# Mutations in a minibinder against MLP-like protein 31

The target was MLP-like protein 31 from Beta vulgaris subsp. vulgaris.

Target sequence: MGVLGKMEVDIDIKTSGDKYFRLWANKPYHVVDILPHKYQCCELLEGKFGQPGSILLWIYTLADGKMRYAKTIIDIDEENKLVSFKVLGGSVLEEYKSFTVITQVLTKGTMTTAKWVVEFERFNDYGPYPKDYMDFFIGVTRDIDAYYLKDH

Starting binder: MKVFKRFGNDSRELKIFLKFLKEVAEGDADDEEIKVLLSMLEKLKEEAEADDEMREMVIEAIKEVREKMDD

In silico complex, binder last:
């Protein structure tokens, strides 16, 4: 019934890949401090921070200024420096049948890259592609990079 | 609690945030989500002790969110 789709982007960052990965994997709530206009809440519903299978409650604001929420289950792949957030409920499931966001740190030579992947299922062929979410993650990544570069 | 640092002394942004929390509690949020929201609001209330207007706004939001809990 649903229409599967995928969007992805690679963003070069100057911040340490390990520092970037550790933020999302172990201390995602810090994005509320770093980016308060984009993220308003990251709270633990089940499990503990840093533990795969934990469930987090997010409140966030996209570029349209509209606040949204999502309940997500986190998975953490240390070997591949990959963190995934599968949406279990919230605002995004009003527009998508399923929605998973993945970020991964990749190294190419001396460059560190933050990859974002959105895997989604539209209700039909006329449903929206999640460009607003992809644009959000691009902005988030650049803001995190800028934040860490000021602190050194 | 870090939430209050996001709003500074701008009561308009706090009003928008509190209105959103009430909408979440009125919607499909389950009891565990509402409990987390209430815990966050209690911390915000403590952070607003020096600002009577903001503190009263948070107190009212706590009452409204609590009324939406199923138990």
């Amino acid at each position: 019934m649903g229409v599967l789709g995928k969007m992805e982007v690679d963003i070069d960052i100057k911040t340490s890949g390990d520092k970037y990965f550790r933020l999302w994997a172990n201390k995602p709530y810090h994005v509320v401090d770093i980016l308060p206009h984009k993220y308003q809440c990251c709270e633990l519903l089940e499990g503990k921070f840093g533990q795969p299978g934990s469930i987090l409650l997010w409140i966030y604001t996209l570029a349209d200024g509209k606040m949204r929420y999502a309940k997500t289950i986190i998975d953490i792949d240390e070997e591949n420096k990959l963190v995934s957030f599968k949406v279990l409920g919230g605002s995004v499931l009003e527009e998508y049948k399923s929605f998973t966001v993945i970020t991964q740190v990749l190294t190419k030579g001396t460059m560190t890259t933050a990859k974002w992947v959105v895997e989604f299922e539209r209700f039909n062929d006329y449903g929206p592609y999640p460009k607003d979410y992809m644009d959000f993650f691009i902005g988030v990544t650049r803001d995190i990079d800028a934040y860490y570069l000021k602190d050194h | 609690m870090k939430v209050f640092k996001r709003f500074g002394n701008d009561s308009r942004e706090l009003k928008i945030f509190l209105k959103f929390l009430k909408e979440v509690a009125e919607g499909d949020a389950d009891d565990e989500e509402i409990k987390v929201l209430l815990s966050m609001l209690e911390k915000l209330k403590e952070e607003a002790e020096a600002d009577d207007e903001m503190r009263e706004m948070v107190i009212e939001a706590i009452k409204e969110v609590r009324e939406k809990m199923d138990d």

All structures and binding outcomes described here are computational predictions, and none was measured.

## Trial 1

The binder mutations E13→I, A29→S and M40→A were predicted to impair binding severely and were discarded. M40 had rested against target C41, whereas E13 and A29 only grazed target H37 and Y69. Alanine may have left a gap beside C41, but the variant could not be placed reliably, and no single mutation could be blamed.

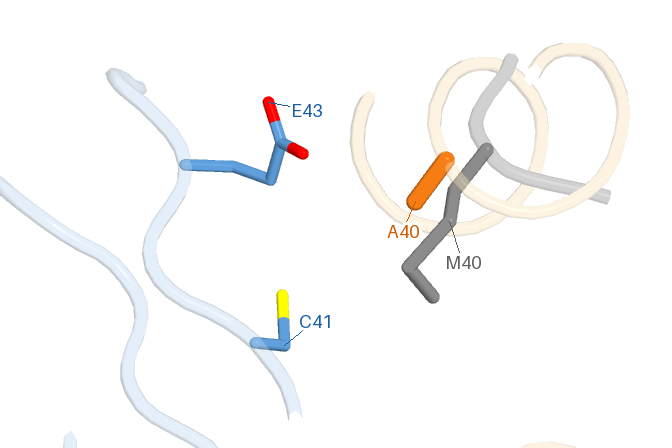
Binder M40→A near target C41 and E43, with the old side chain in gray, the new one in orange and target residues in blue. Each close-up shows one of several predicted models, with close polar atoms joined by dashes; only those that persist from model to model count as bonds in the text.

## Trial 2

With I16→Q in the binder's second helix, computed binding went up, and this variant became the best design so far. Both side chains merely brushed target M67, so the contacts did not explain the gain. Glutamine may simply have suited the edge of the interface better than a branched hydrophobic residue.

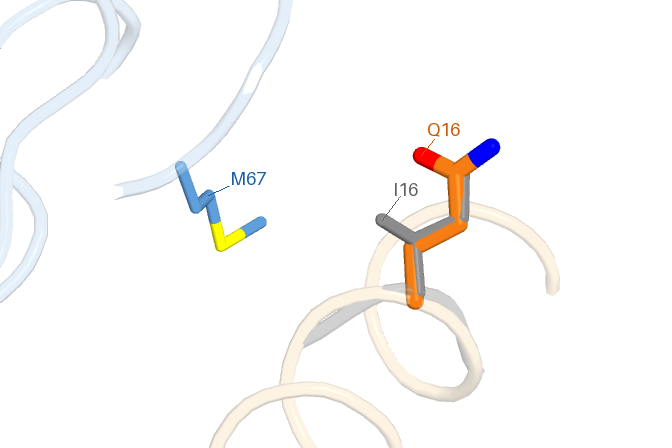
Binder I16→Q beside target M67.

## Trial 3

Combining F17→L, E33→N and V36→A sent computed binding sharply down, and the variant was dropped. Binder F17 had packed against target Q40, I59 and M67, and V36 against target E43 and L45. Binder E33 had lain on L45 and formed a salt bridge with target K71. No dependable pose emerged, plausibly because smaller side chains and a lost charge weakened several anchors at once.

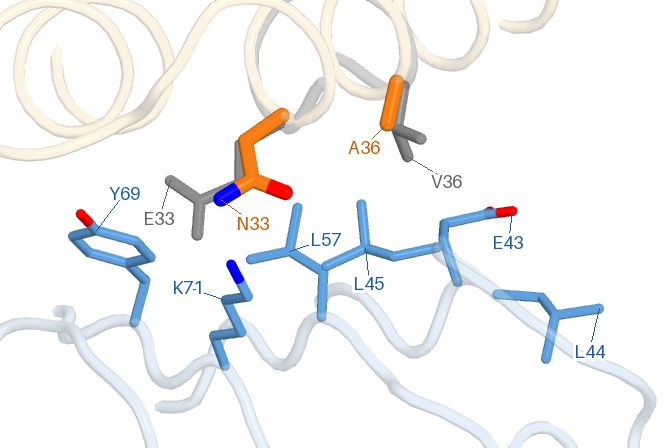
Binder E33→N and V36→A, overlaid on the earlier pose, near target E43, L45 and K71.

## Trial 4

The variant carrying M1→S, F20→V and D52→Q was predicted to bind far better and became the best design so far. Binder positions 1 and 52 made no lasting target contact before or after. Valine at 20 retained the phenylalanine's packing on target I59, M67 and Y69 but gave up R68.

The binder also shifted. Its Q16 now packed on target M67 and hydrogen-bonded to that residue's backbone, and its L21 reached target I59, while its D30 lost a salt bridge to target K71. The smaller valine may have let the helix settle more snugly, although it was not tested alone.

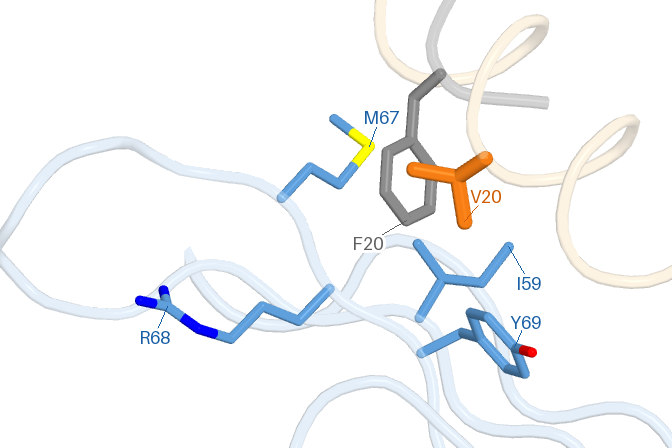
Binder F20→V among target I59, M67, R68 and Y69.

## Trial 5

M40→F left computed binding essentially unchanged and was not adopted. Methionine and phenylalanine both lay against target E43, suggesting room for different nonpolar shapes. Elsewhere, binder D28 gained hydrogen bonds to target Y69 and K71, while binder Q16 lost its bond to the M67 backbone.

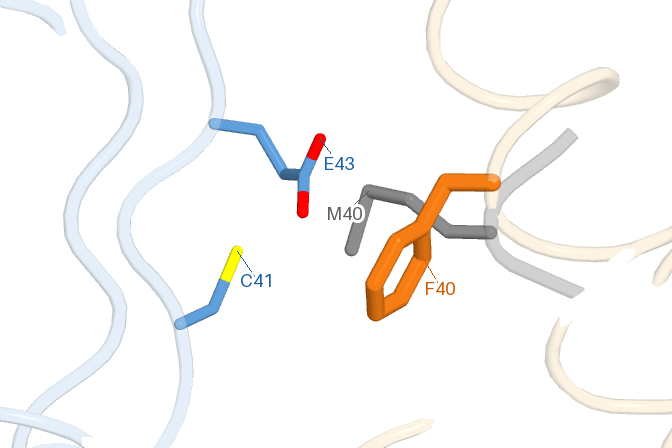
Binder M40→F near target C41 and E43.

## Trial 6

Together, D28→Q, V36→H and M40→Q ranked far lower in the predictions and were rejected. Neutralizing binder D28 reduced a salt bridge with target K71 to a glancing contact. Binder position 36 exchanged packing on target L45 for a hydrogen bond to target E43, position 40 stayed against E43, and the pose moved. The new polar contact apparently could not make up for what was lost.

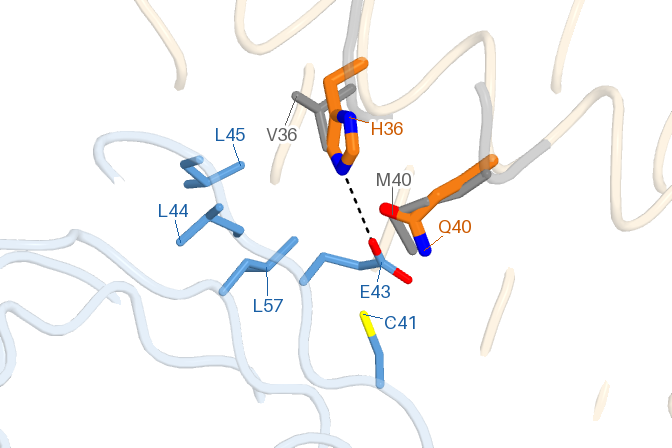
Binder V36→H and M40→Q near target C41, E43 and L45.

## Trial 7

L21→P was predicted to bind much worse and was set aside. Binder L21 had packed on target I59, and the variant had no credible bound arrangement. Proline lacks the backbone amide hydrogen that a helix needs, so it probably distorted the second helix as well as removing a hydrophobic contact.

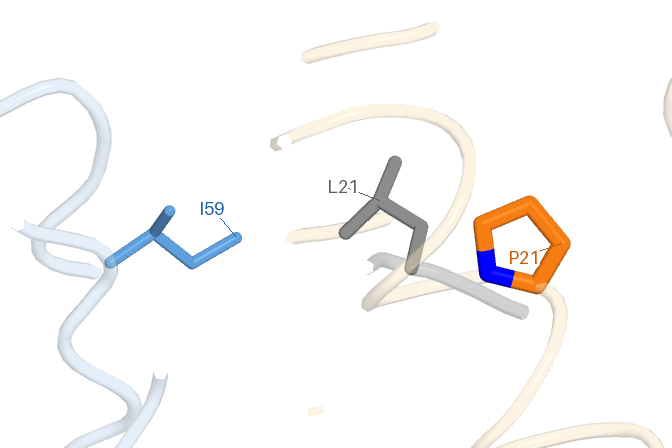
Binder L21→P, overlaid on the earlier pose, beside target I59.

## Trial 8

Computed binding fell steeply with Q16→V, so glutamine stayed. Valine still packed on target M67, but its side chain could not hydrogen-bond to the backbone there. That bond was probably not the whole explanation, since it had vanished harmlessly in trial 5. Valine and the original isoleucine are both nonpolar and β-branched, which suggested that binder position 16 preferred a flexible, polar residue.

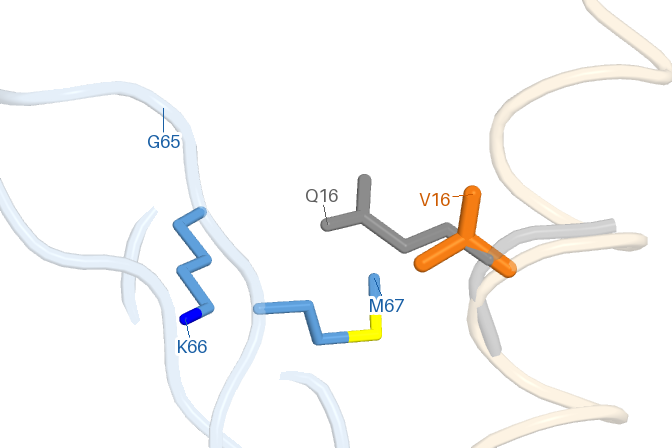
Binder Q16→V beside target G65, K66 and M67.

## Trial 9

V3→A, F7→L and M40→V were predicted to improve binding, giving a new best design so far. Binder V3 had made no steady contact, but A3 packed on target V32, P36 and Q40 and formed a backbone-to-backbone hydrogen bond with V32. Binder L7 newly grazed target M67, and V40 remained against target E43.

Binder K2 also gained a backbone hydrogen bond to target D33 and packing on P36, while binder R6 reached target H37. Smaller side chains may have let the first helix approach more closely, though the credit could not be divided among the mutations.

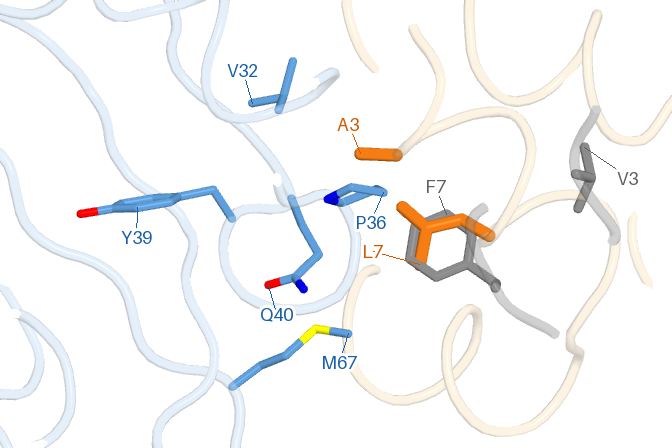
Binder V3→A and F7→L near target V32, P36, Q40 and M67, with the old binder overlaid on the new pose.

## Trial 10

F17→Y lowered computed binding and was not kept. Tyrosine met the same target residues as phenylalanine, namely Q40, C41, I59 and M67, but binder A3 lost its hold on target V32. The added hydroxyl may have been awkward to accommodate in this largely nonpolar site.

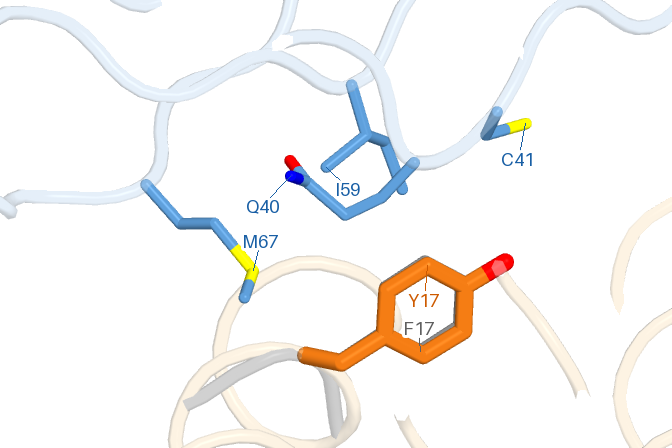
Binder F17→Y among target Q40, C41, I59 and M67.

## Trial 11

A variant with R6→V, V24→I and A50→N was predicted to bind far worse and was discarded. Binder position 6 still packed on target P36 and H37, position 24 still met target L57 and Y69, and position 50 remained out of contact. However, binder K2 and A3 lost their backbone hydrogen bonds to target D33 and V32, and K2 left P36. The mutated residues' own contacts did not account for the decline.

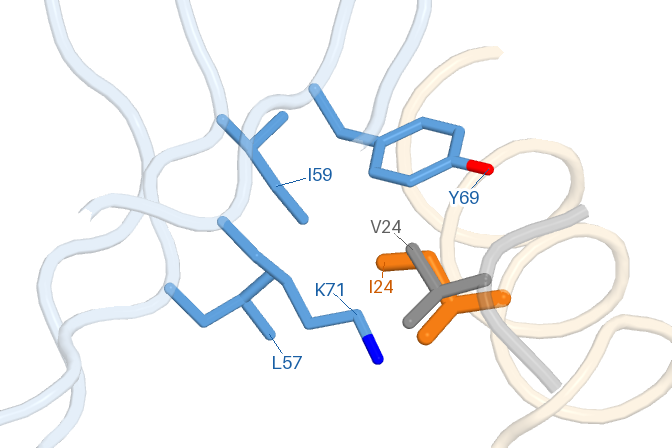
Binder V24→I near target L57, I59, Y69 and K71.

## Trial 12

K19→A, E33→D and D70→A made little difference to computed binding and were not carried forward. Binder positions 19 and 70 had no stable contact with the target in either form. Aspartate at 33 preserved both the packing on target L45 and the salt bridge to target K71, suggesting that a shorter acid served equally well.

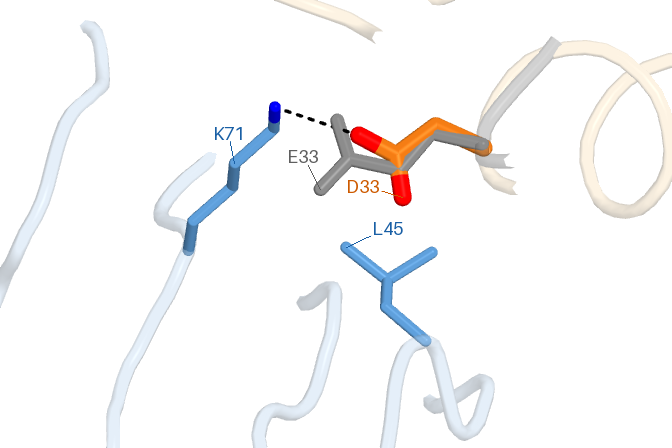
Binder E33→D beside target L45 and K71.

## Trial 13

Introducing A3→S, R6→L and V20→P greatly impaired predicted binding, and the variant was abandoned. Binder A3 and R6 had rested on the target around P36, and V20 on target I59, M67 and Y69. The variant had no trustworthy pose. A proline in the middle of the second helix was the likeliest cause, though the other mutations may have contributed.

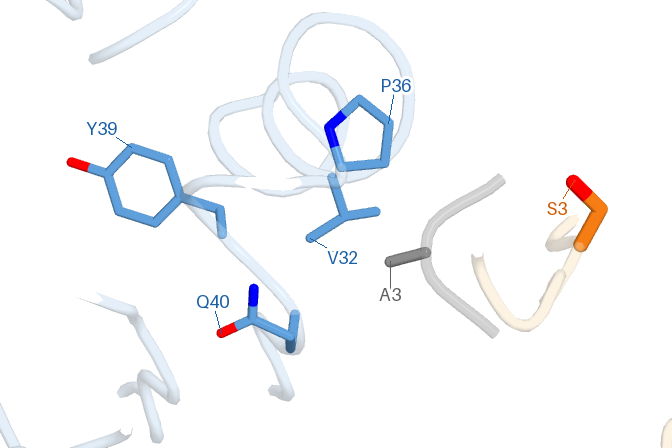
Binder A3→S, overlaid on the earlier pose, near target V32, P36, Y39 and Q40.

## Trial 14

With F17→W, L37→V and K43→P, computed binding went down markedly, and none was retained. Tryptophan kept the phenylalanine's target partners, while binder positions 37 and 43 lost faint contacts with target L57 and E43. Binder V20 and E23 gained packing on target R68 and Y69, but K2 and A3 lost their backbone hydrogen bonds. Either the larger ring or a proline in the third helix could have been responsible.

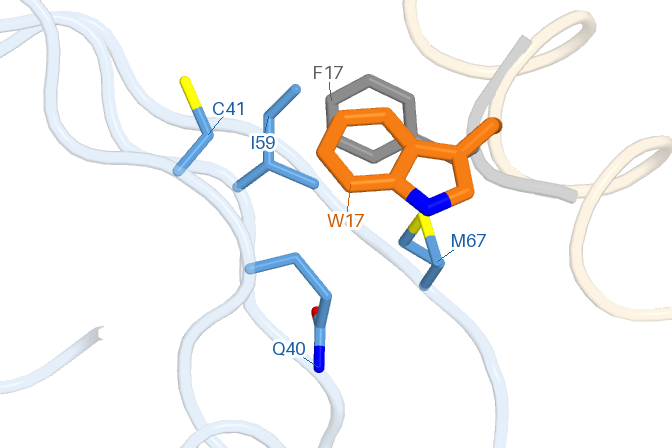
Binder F17→W among target Q40, C41, I59 and M67.

## Trial 15

F4→N was predicted to bind worse and was rejected. Binder F4 had only skimmed target Q40 and E43, whereas N4 packed on Q40 and hydrogen-bonded to the backbones of target P36 and Q40. Meanwhile, binder K2 lost its contacts with target D33 and P36. The new bonds seemed to come at the expense of the first helix's existing fit.

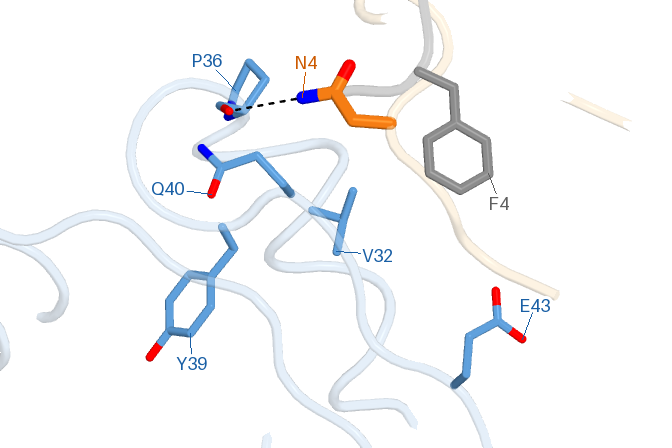
Binder F4→N near target P36, Q40 and E43.

## Trial 16

The combination of R6→K, F17→L and E33→M ranked much lower computationally and was dropped. Binder K6 lost target H37, L17 no longer reached target Q40 or C41, and M33 lay against target L45 and K71 without a salt bridge. Binder E13 gained a hydrogen bond to H37, but K2 and A3 loosened. As in trial 3, the ring at 17 and the charge at 33 disappeared together, so their effects could not be separated.

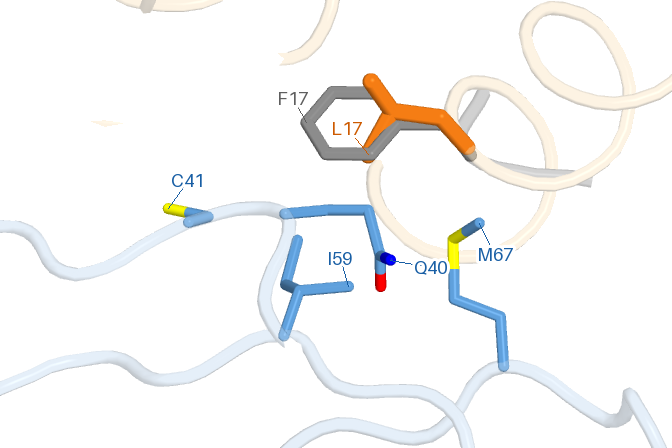
Binder F17→L among target Q40, C41, I59 and M67.

## Trial 17

Computed binding held roughly steady after E32→Q, which was not adopted. Binder E32 had no persistent target contact, and glutamine only brushed target L45, consistent with a peripheral position whose charge mattered little.

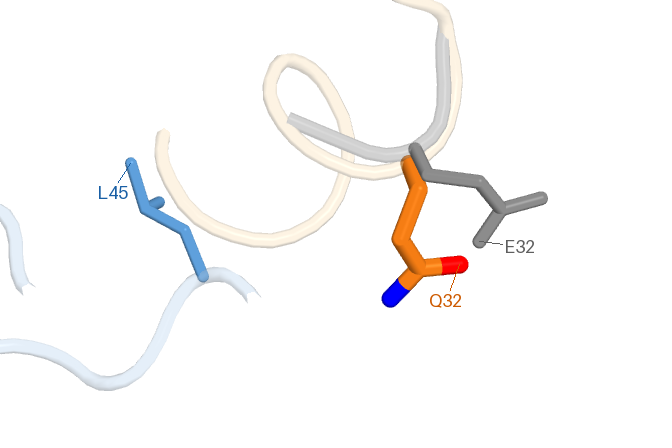
Binder E32→Q near target L45.

## Trial 18

On its own, R6→V had no appreciable effect on predicted binding, and arginine was retained. Valine maintained the packing on target P36 and H37. Binder A3 lost its contacts with target V32 at no evident cost, so their loss alone was unlikely to explain earlier declines. The result also pointed to V24→I, A50→N or a combined effect as the cause in trial 11.

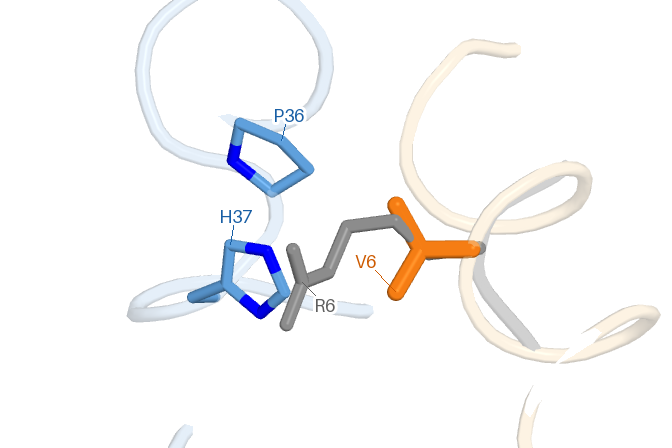
Binder R6→V beside target P36 and H37.

## The final design and what the target favored

The best design overall came from trial 9 and carried M1→S, V3→A, F7→L, I16→Q, F20→V, M40→V and D52→Q. It was predicted to bind far better than the starting design, with a confidently modelled interface.

Final binder: SKAFKRLGNDSRELKQFLKVLKEVAEGDADDEEIKVLLSVLEKLKEEAEADQEMREMVIEAIKEVREKMDD

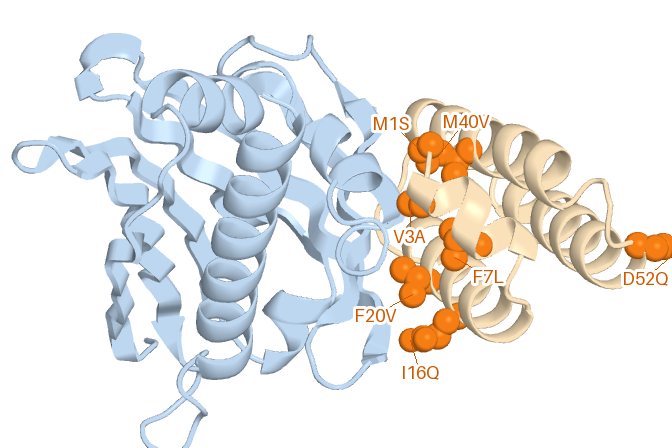
The final complex, with the target in pale blue, the binder in pale orange and side chains that differ from the start as orange spheres.

The predictions favored a nonpolar face on the binder's second helix, where F17, V20, L21 and V24 covered target L57, I59, M67 and Y69. Phenylalanine was preferred to tyrosine at 17, and compact valine at 20 accompanied the large gain. Beside this face, glutamine at 16 reached the backbone of target G65 and M67 and outperformed isoleucine and valine.

On the binder's third helix, the predictions were consistent with an acid at 33 facing target K71, valine at 36 against target L45, and a nonpolar residue at 40 against target E43. On the first helix, they favored a design with small alanine at 3, in which K2, A3 and R6 lay along target V32, D33, P36 and H37. Position 6 did not need its charge.

The predictions argued against proline within the contacting helices and against polar substitutions that gained hydrogen bonds while displacing existing packing. Changes that removed the charge at 33 or replaced F17 with leucine or tryptophan also fared poorly, although they were tested only alongside other mutations.